Side-chain changes in a minibinder against Algoriphagus cytidine deaminase

The site on the cytidine deaminase from Algoriphagus posed two chemical problems at once. Its N-terminal strand offered backbone hydrogen bonds amid alternating charged and hydrophobic side chains, while the neighbouring helices and loops presented an uneven, partly polar surface. An 85-residue minibinder met these mainly with its fourth strand and its helix. All structures and effects described here were computed, and none was checked in the laboratory.

Target sequence: MSKKIKIEAEFEELAWEELTIEEQQLMMRARKVSESAYAPYSDFHVGAAVRLESGEILQSSNQENVSFPVGVCAERLVLGYAGANFPDLAVKEIAIVARRKGEEIWAGVSPCGLCRQTINEMEMRFNRPISILIQNPDGSVFRFQGIQTLLPFKFDDLNA

Starting binder: GIKIKARLKGNIVIADVEFNGKKTELTLDLQKEGGTLITEIDDIGDFTEEEVKVVHLYLSFALSEVFAKYDVEPEDEVEFSREYN

In silico complex, binder last:
């Protein structure tokens, strides 16, 4: 006897102007901090910014290493800092942006598996979803409510 | 923990999963329709729906690592395995 299940997750594709002022601020902080990324091996500069339930914004950028396991992505770094320095405050939102050094257009880059696991742990720790904002190349922003809604594929691969 | 041994081709994942003392082969059809992500699983075996949702989440972690490591084309077949605490 077979039992089918259908797992559906909604996400939003928003024009920049459809973001709240607070969301725009968070995205701009992520864009700014991406400028300090250390990415000589991939050439991808990633910025991440989180808003805590207190309203405080923390930010970080990827810091690569010639030994790739030693490198840290922007999301892991900022979430680790948040957990260490503000252990009683939930993370409400995370904004993630990425682009190659010197390019004007932002890439649509989704968190890697380790970053996804880090986000999942924070959601479990505080028993609440984190709102996830990802900058797309066309200027739009994807908004996801909780890590379970984030695509396992790159968005471009599923645009058929 | 969860043990996953799977292969990906196109939008289809076939996964042998061990979780909560149960072992099931899942076939997952990954789709996107507008602003909705859809995973269809035609036989969840002995897993509960909640267990399948957990498995689905961890499969998404594994798939993200595959896509970070490989430039996967639709005709490619990629095998992977993961074990989570």
């Amino acid at each position: 006897m077979s039992k089918k299940i259908k797992i559906e997750a909604e996400f939003e594709e928003l024009a920049w102007e459809e973001l709240t002022i607070e969301e725009q601020q968070l995205m701009m902080r992520a864009r700014k901090v991406s400028e300090s990324a250390y990415a000589p091996y991939s050439d991808f500069h990633v910025g991440a910014a989180v808003r805590l339930e207190s309203g405080e914004i923390l930010q970080s950028s990827n810091q690569e290493n010639v030994s790739f396991p030693v490198g840290v992505c922007a999301e892991r770094l900022v979430l680790g800092y948040a957990g260490a320095n503000f252990p009683d405050l939930a993370v409400k939102e995370i904004a993630i942006v990425a682009r190659r050094k010197g390019e004007e257009i932002w890439a649509g880059v989704s968190p890697c598996g380790l970053c996804r696991q880090t986000i999942n742990e924070m959601e479990m720790r505080f028993n609440r979803p984190i709102s996830i904002l990802i900058q797309n190349p066309d200027g739009s922003v994807f908004r996801f409510q909780g890590i379970q809604t984030l695509l396992p594929f790159k968005f471009d691969d599923l645009n058929a | 923990g969860i043990k996953i041994k799977a292969r990906l081709k196109g939008n289809i994942v076939i996964a042998d999963v061990e979780f909560n003392g149960k072992k099931t082969e899942l076939t997952l059809d990954l789709q996107k329709e507008g602003g909705t992500l859809i995973t269809e699983i035609d036989d969840i075996g002995d897993f509960t729906e909640e267990e399948v949702k957990v498995v689905h989440l961890y499969l998404s972690f594994a798939l993200s690592e595959v896509f970070a490591k490989y430039d996967v084309e639709p005709e490619d077949e990629v095998e992977f395995s993961r074990e989570y605490n």

Each candidate was made from, and compared with, the working design, meaning the best one up to that point.

The first candidate, G10E, replaced a binder loop glycine that had no stable contact with the target. The change was predicted to be neutral and was not kept. Glutamate found no partner either, probably because it lay too far from the interface.

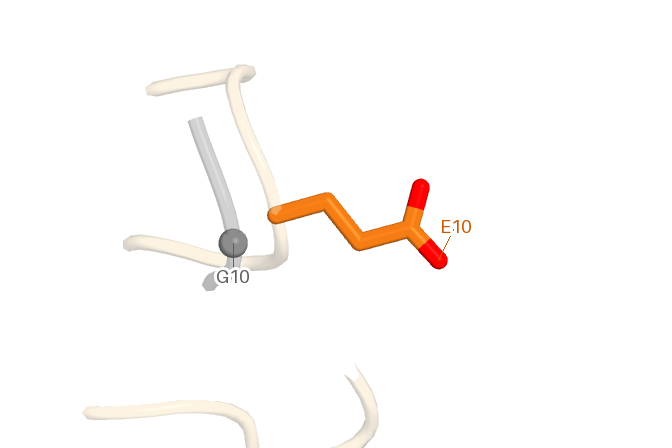
G10E, with the old residue gray and the new one orange; target residues, blue in close-ups, are too distant to appear. Each close-up shows one of several predicted models, with close polar atoms joined by dashes; the text follows the consensus of the predictions, so the two can differ.

F61H altered the binder's helix where Phe61 lay against the target's Arg116, Gln117 and Asn120. It ranked lower, and Phe61 stayed. The complex could not be modelled reliably, but a smaller, more polar ring may have covered those side chains less well.

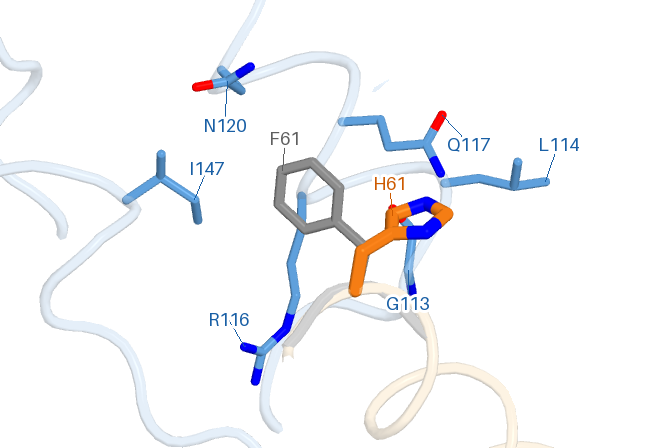
F61H laid onto the earlier pose, near target Arg116, Gln117 and Asn120.

T39F/I41E changed two residues of the fourth strand. Thr39 made backbone hydrogen bonding with target Ile7, while Ile41 paired with target Ile5 and also packed against it. Predicted affinity fell sharply, and both changes were dropped. No dependable binding mode emerged. A charge beside hydrophobic Ile5 was a plausible cause, although the bulky phenylalanine may have contributed.

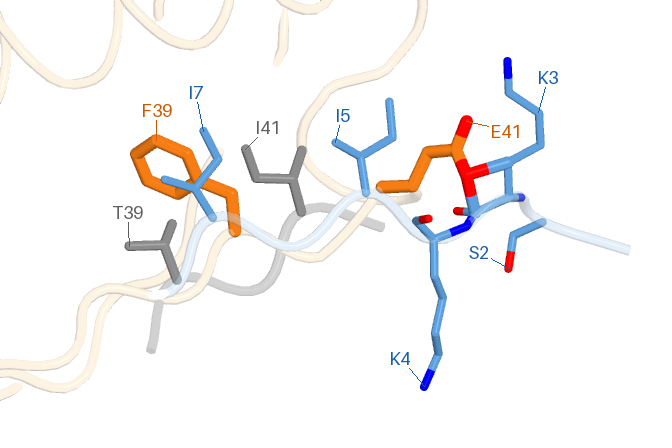
T39F/I41E beside target Lys4, Ile5 and Ile7.

In L37N/S64A, the original leucine paired with the backbone of target Ala9 and touched Ala9, Phe11 and Leu151, while the helix serine hydrogen-bonded to target Arg116. The predicted effect was strongly negative, so the pair was discarded. The model gave no trustworthy placement. Asparagine probably suited the leucine's nonpolar surroundings poorly, but this candidate could not separate the two changes.

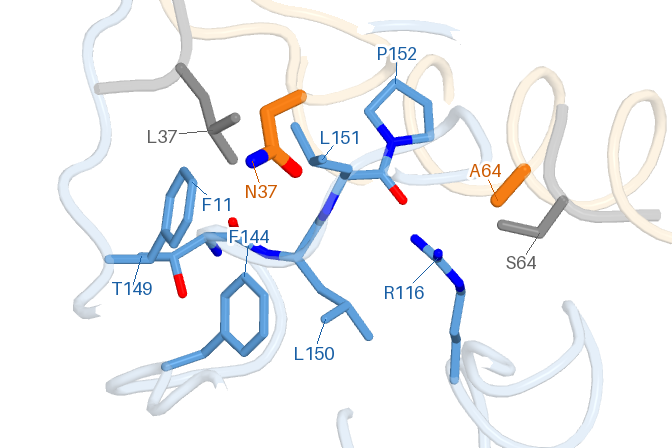
L37N/S64A overlaid on the earlier pose, with target Phe11, Arg116 and Leu151.

V52L lengthened a helix residue that only grazed target Ile5 and Ile7. The candidate ranked about level, leaving Val52 in place. Leucine did reach Ile5, but binder Ile44 lost its contacts with target Lys3 and Ile5 as others formed elsewhere, so gains and losses may have cancelled.

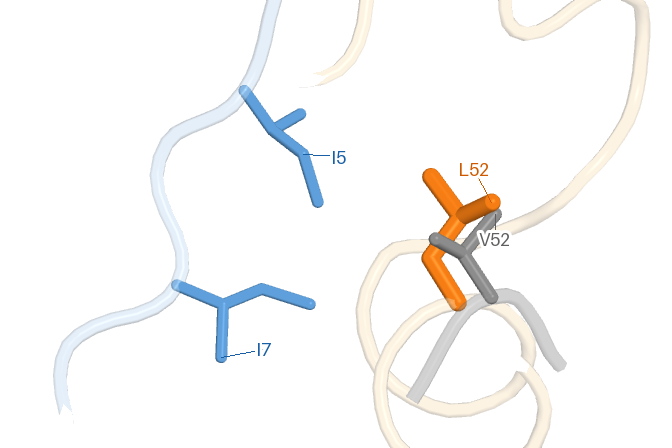
V52L with target Ile5 and Ile7.

I41W put a large aromatic group on the strand where isoleucine had paired with and leaned on target Ile5. It underperformed in silico and was set aside. Its binding geometry was uncertain. Taken with the earlier glutamate, it suggested a preference for a hydrophobic side chain of moderate size.

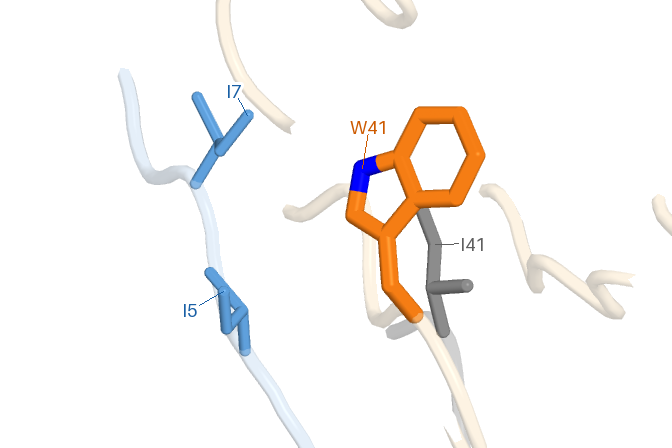
I41W next to target Ile5 and Ile7.

K53R exchanged one basic residue for another in the helix, where Lys53 scarcely reached target Ile7. Predicted affinity was essentially unchanged, and lysine remained. Arginine rested against Ile7 and binder Lys32 gained a hydrogen bond to the backbone of target Leu158, but the salt bridge from binder Glu49 to target Lys3 disappeared, perhaps offsetting both.

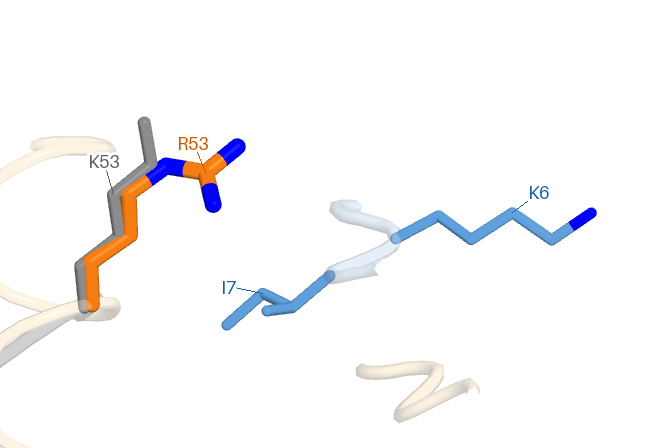
K53R with target Lys6 and Ile7.

F61V placed a branched aliphatic residue where the phenyl ring had covered target Arg116, Gln117 and Asn120. It was predicted to be deleterious and was not adopted. Valine touched only target Gly113. Since histidine had also done worse, the position appeared to need both reach and a nonpolar face.

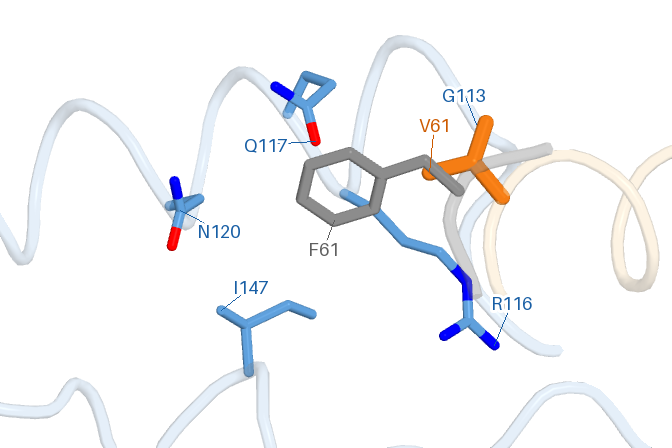
F61V among target Gly113, Arg116, Gln117 and Asn120.

L37Q/D43N replaced the strand leucine that met target Ala9, Phe11 and Leu151, along with a loop aspartate touching target Ser2. The pair ranked lower, and the working design stood. There was no reliable complex to inspect. Both candidates with an amide at position 37 had lost ground, which hinted at a need for hydrophobicity, though each carried a second change.

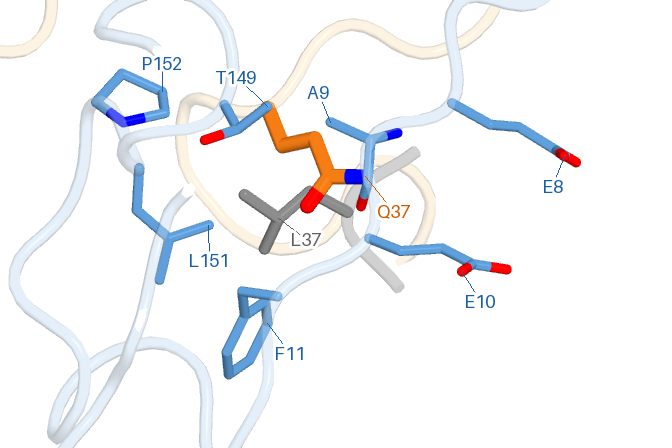
L37Q superposed on the earlier pose, near target Ala9, Phe11 and Leu151.

F67Y added a hydroxyl to a ring on the binder's helix that sat against target Pro152 and Phe153. Predicted affinity rose, and Tyr67 entered the working design. Tyrosine contacted Phe153 and Lys154. Meanwhile binder Lys32 left target Phe11 and hydrogen-bonded to the backbones of Asp157 and Leu158, and binder Leu37 reached Leu158. An aromatic ring with a polar tip may have suited this mixed surface, though the benefit could also have come from those surrounding adjustments.

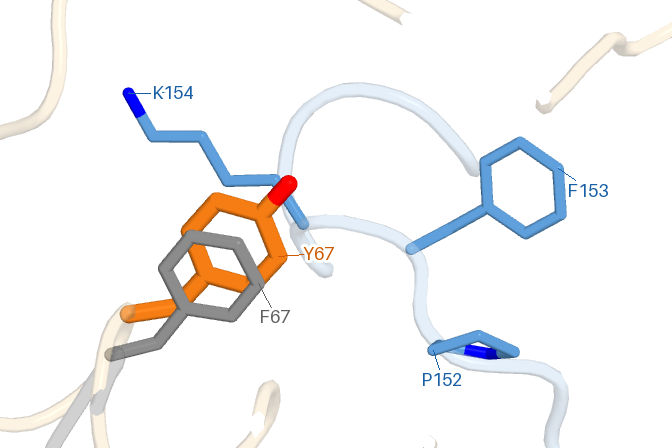
F67Y against target Pro152, Phe153 and Lys154.

L30V shortened a residue on the binder's third strand that now touched target Pro152 and Phe153. The predicted effect was negative, so Leu30 was retained. Valine contacted Phe153 and Leu158, but the newly acquired Lys32 hydrogen bonds and the Leu37 contact with Leu158 were lost. Leucine's length may have helped seat the binder against the target's C-terminal segment.

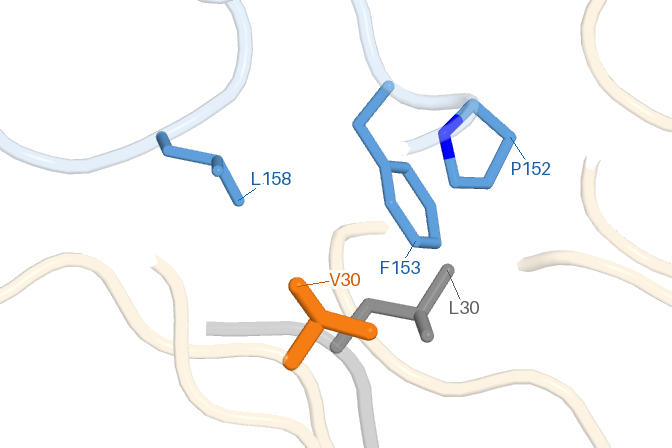
L30V with target Pro152, Phe153 and Leu158.

E40K reversed the charge of a fourth-strand residue lying against target Lys6. This candidate ranked far lower and went no further. Its position on the target was unresolved, but repulsion was a reasonable explanation, since that stretch of the target carried Lys3, Lys4 and Lys6.

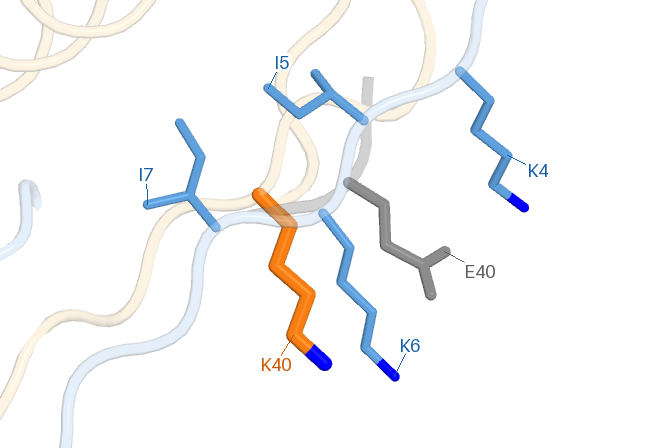
E40K laid onto the earlier pose, beside target Lys4 and Lys6.

I44H changed a binder loop residue that paired with the backbone of target Lys3 and packed against Lys3 and Ile5. It was predicted to be strongly deleterious, and isoleucine stayed. No convincing complex was obtained. The polar imidazole may have been a poor substitute for an aliphatic group securing this end of the strand pairing.

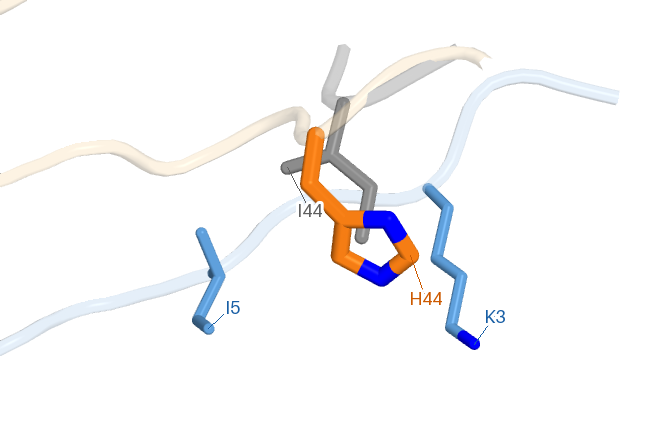
I44H overlaid on the earlier pose, with target Lys3 and Ile5.

G35K gave a side chain to a binder loop position whose only contact had been backbone hydrogen bonding with target Phe11. It outperformed the working design in silico and was carried forward with Tyr67. Lysine preserved that bonding, lay against Phe11 and Glu13, and formed a salt bridge with Glu13. These additions apparently outweighed the loss of the bond from binder Lys32 to target Asp157.

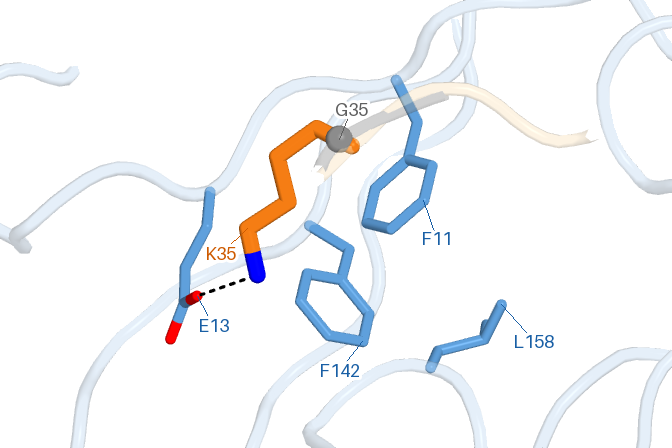
G35K near target Phe11 and Glu13.

K35Y/D42E altered that lysine, with its contacts to target Phe11 and Glu13, and a loop aspartate salt-bridged to target Lys4. The predicted effect was neutral, and neither change was kept. Tyrosine touched the same residues as lysine and hydrogen-bonded to Glu13, while Glu42 maintained the bridge. Position 35 therefore seemed to value reach and a polar tip more than charge itself, although the two changes could have compensated for each other.

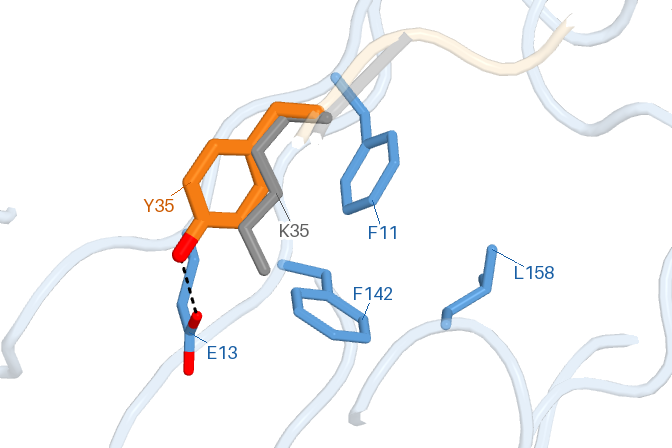
K35Y near target Phe11 and Glu13.

T36S removed a methyl group from a strand residue resting on target Glu10. The ranking hardly moved, and Thr36 remained. Serine hydrogen-bonded to Glu10 instead, plausibly an even trade for the lost packing.

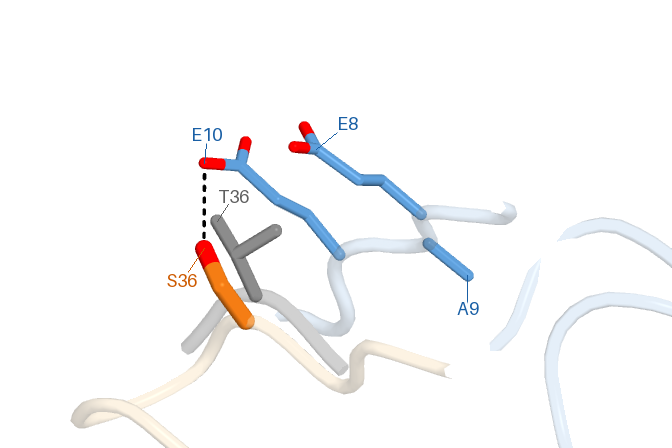
T36S with target Glu8, Ala9 and Glu10.

S64A/E65D trimmed adjacent helix residues. In the working design, Ser64 hydrogen-bonded to the backbone of target Gly113 and touched Arg116, while Glu65 lay against Gly113. The pair was predicted to be beneficial, and both changes were kept. Alanine nestled against target Cys112 and Arg116, and aspartate now supplied the hydrogen bond to Gly113. Dividing the packing and polar roles this way may have fitted the start of the target helix better, but neither change could be credited alone. Alanine's presence here also made L37N the likelier culprit in L37N/S64A.

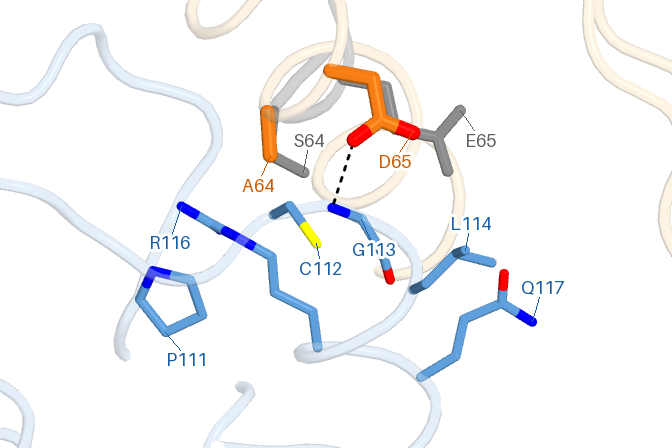
S64A/E65D beside target Cys112, Gly113 and Arg116.

The best design overall carried G35K/S64A/E65D/F67Y. It ranked far above the start, and its interface was modelled with confidence.

Final binder: GIKIKARLKGNIVIADVEFNGKKTELTLDLQKEGKTLITEIDDIGDFTEEEVKVVHLYLSFALADVYAKYDVEPEDEVEFSREYN

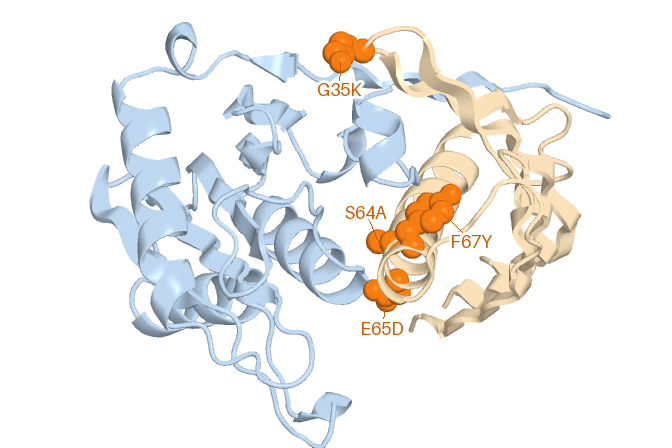
The final complex, with the target pale blue, the binder pale orange and the side chains of G35K/S64A/E65D/F67Y as orange spheres.

Taken together, the predictions favored a binder whose backbone, at positions 35, 37, 39, 41 and 44, paired with the target from Phe11 back to Lys3. Along that edge they preferred aliphatic side chains at 41 and 44, and probably at 37. They also favored glutamate at 40 opposite target Lys6, and a long, polar-tipped residue at 35 reaching target Phe11 and Glu13. Around the target's Pro152 to Lys154, the preferred binder residues were Leu30 and Tyr67. Against the target's Cys112 to Asn120, they were a broad nonpolar ring at 61 and the combination of Ala64 with Asp65.

Conservative changes at binder positions 36, 52 and 53 made little predicted difference. The choices the models disfavored were polar residues at the hydrophobic anchors, excess bulk at 41, smaller side chains at 30 or 61, and a positive charge at 40 facing the target's lysines.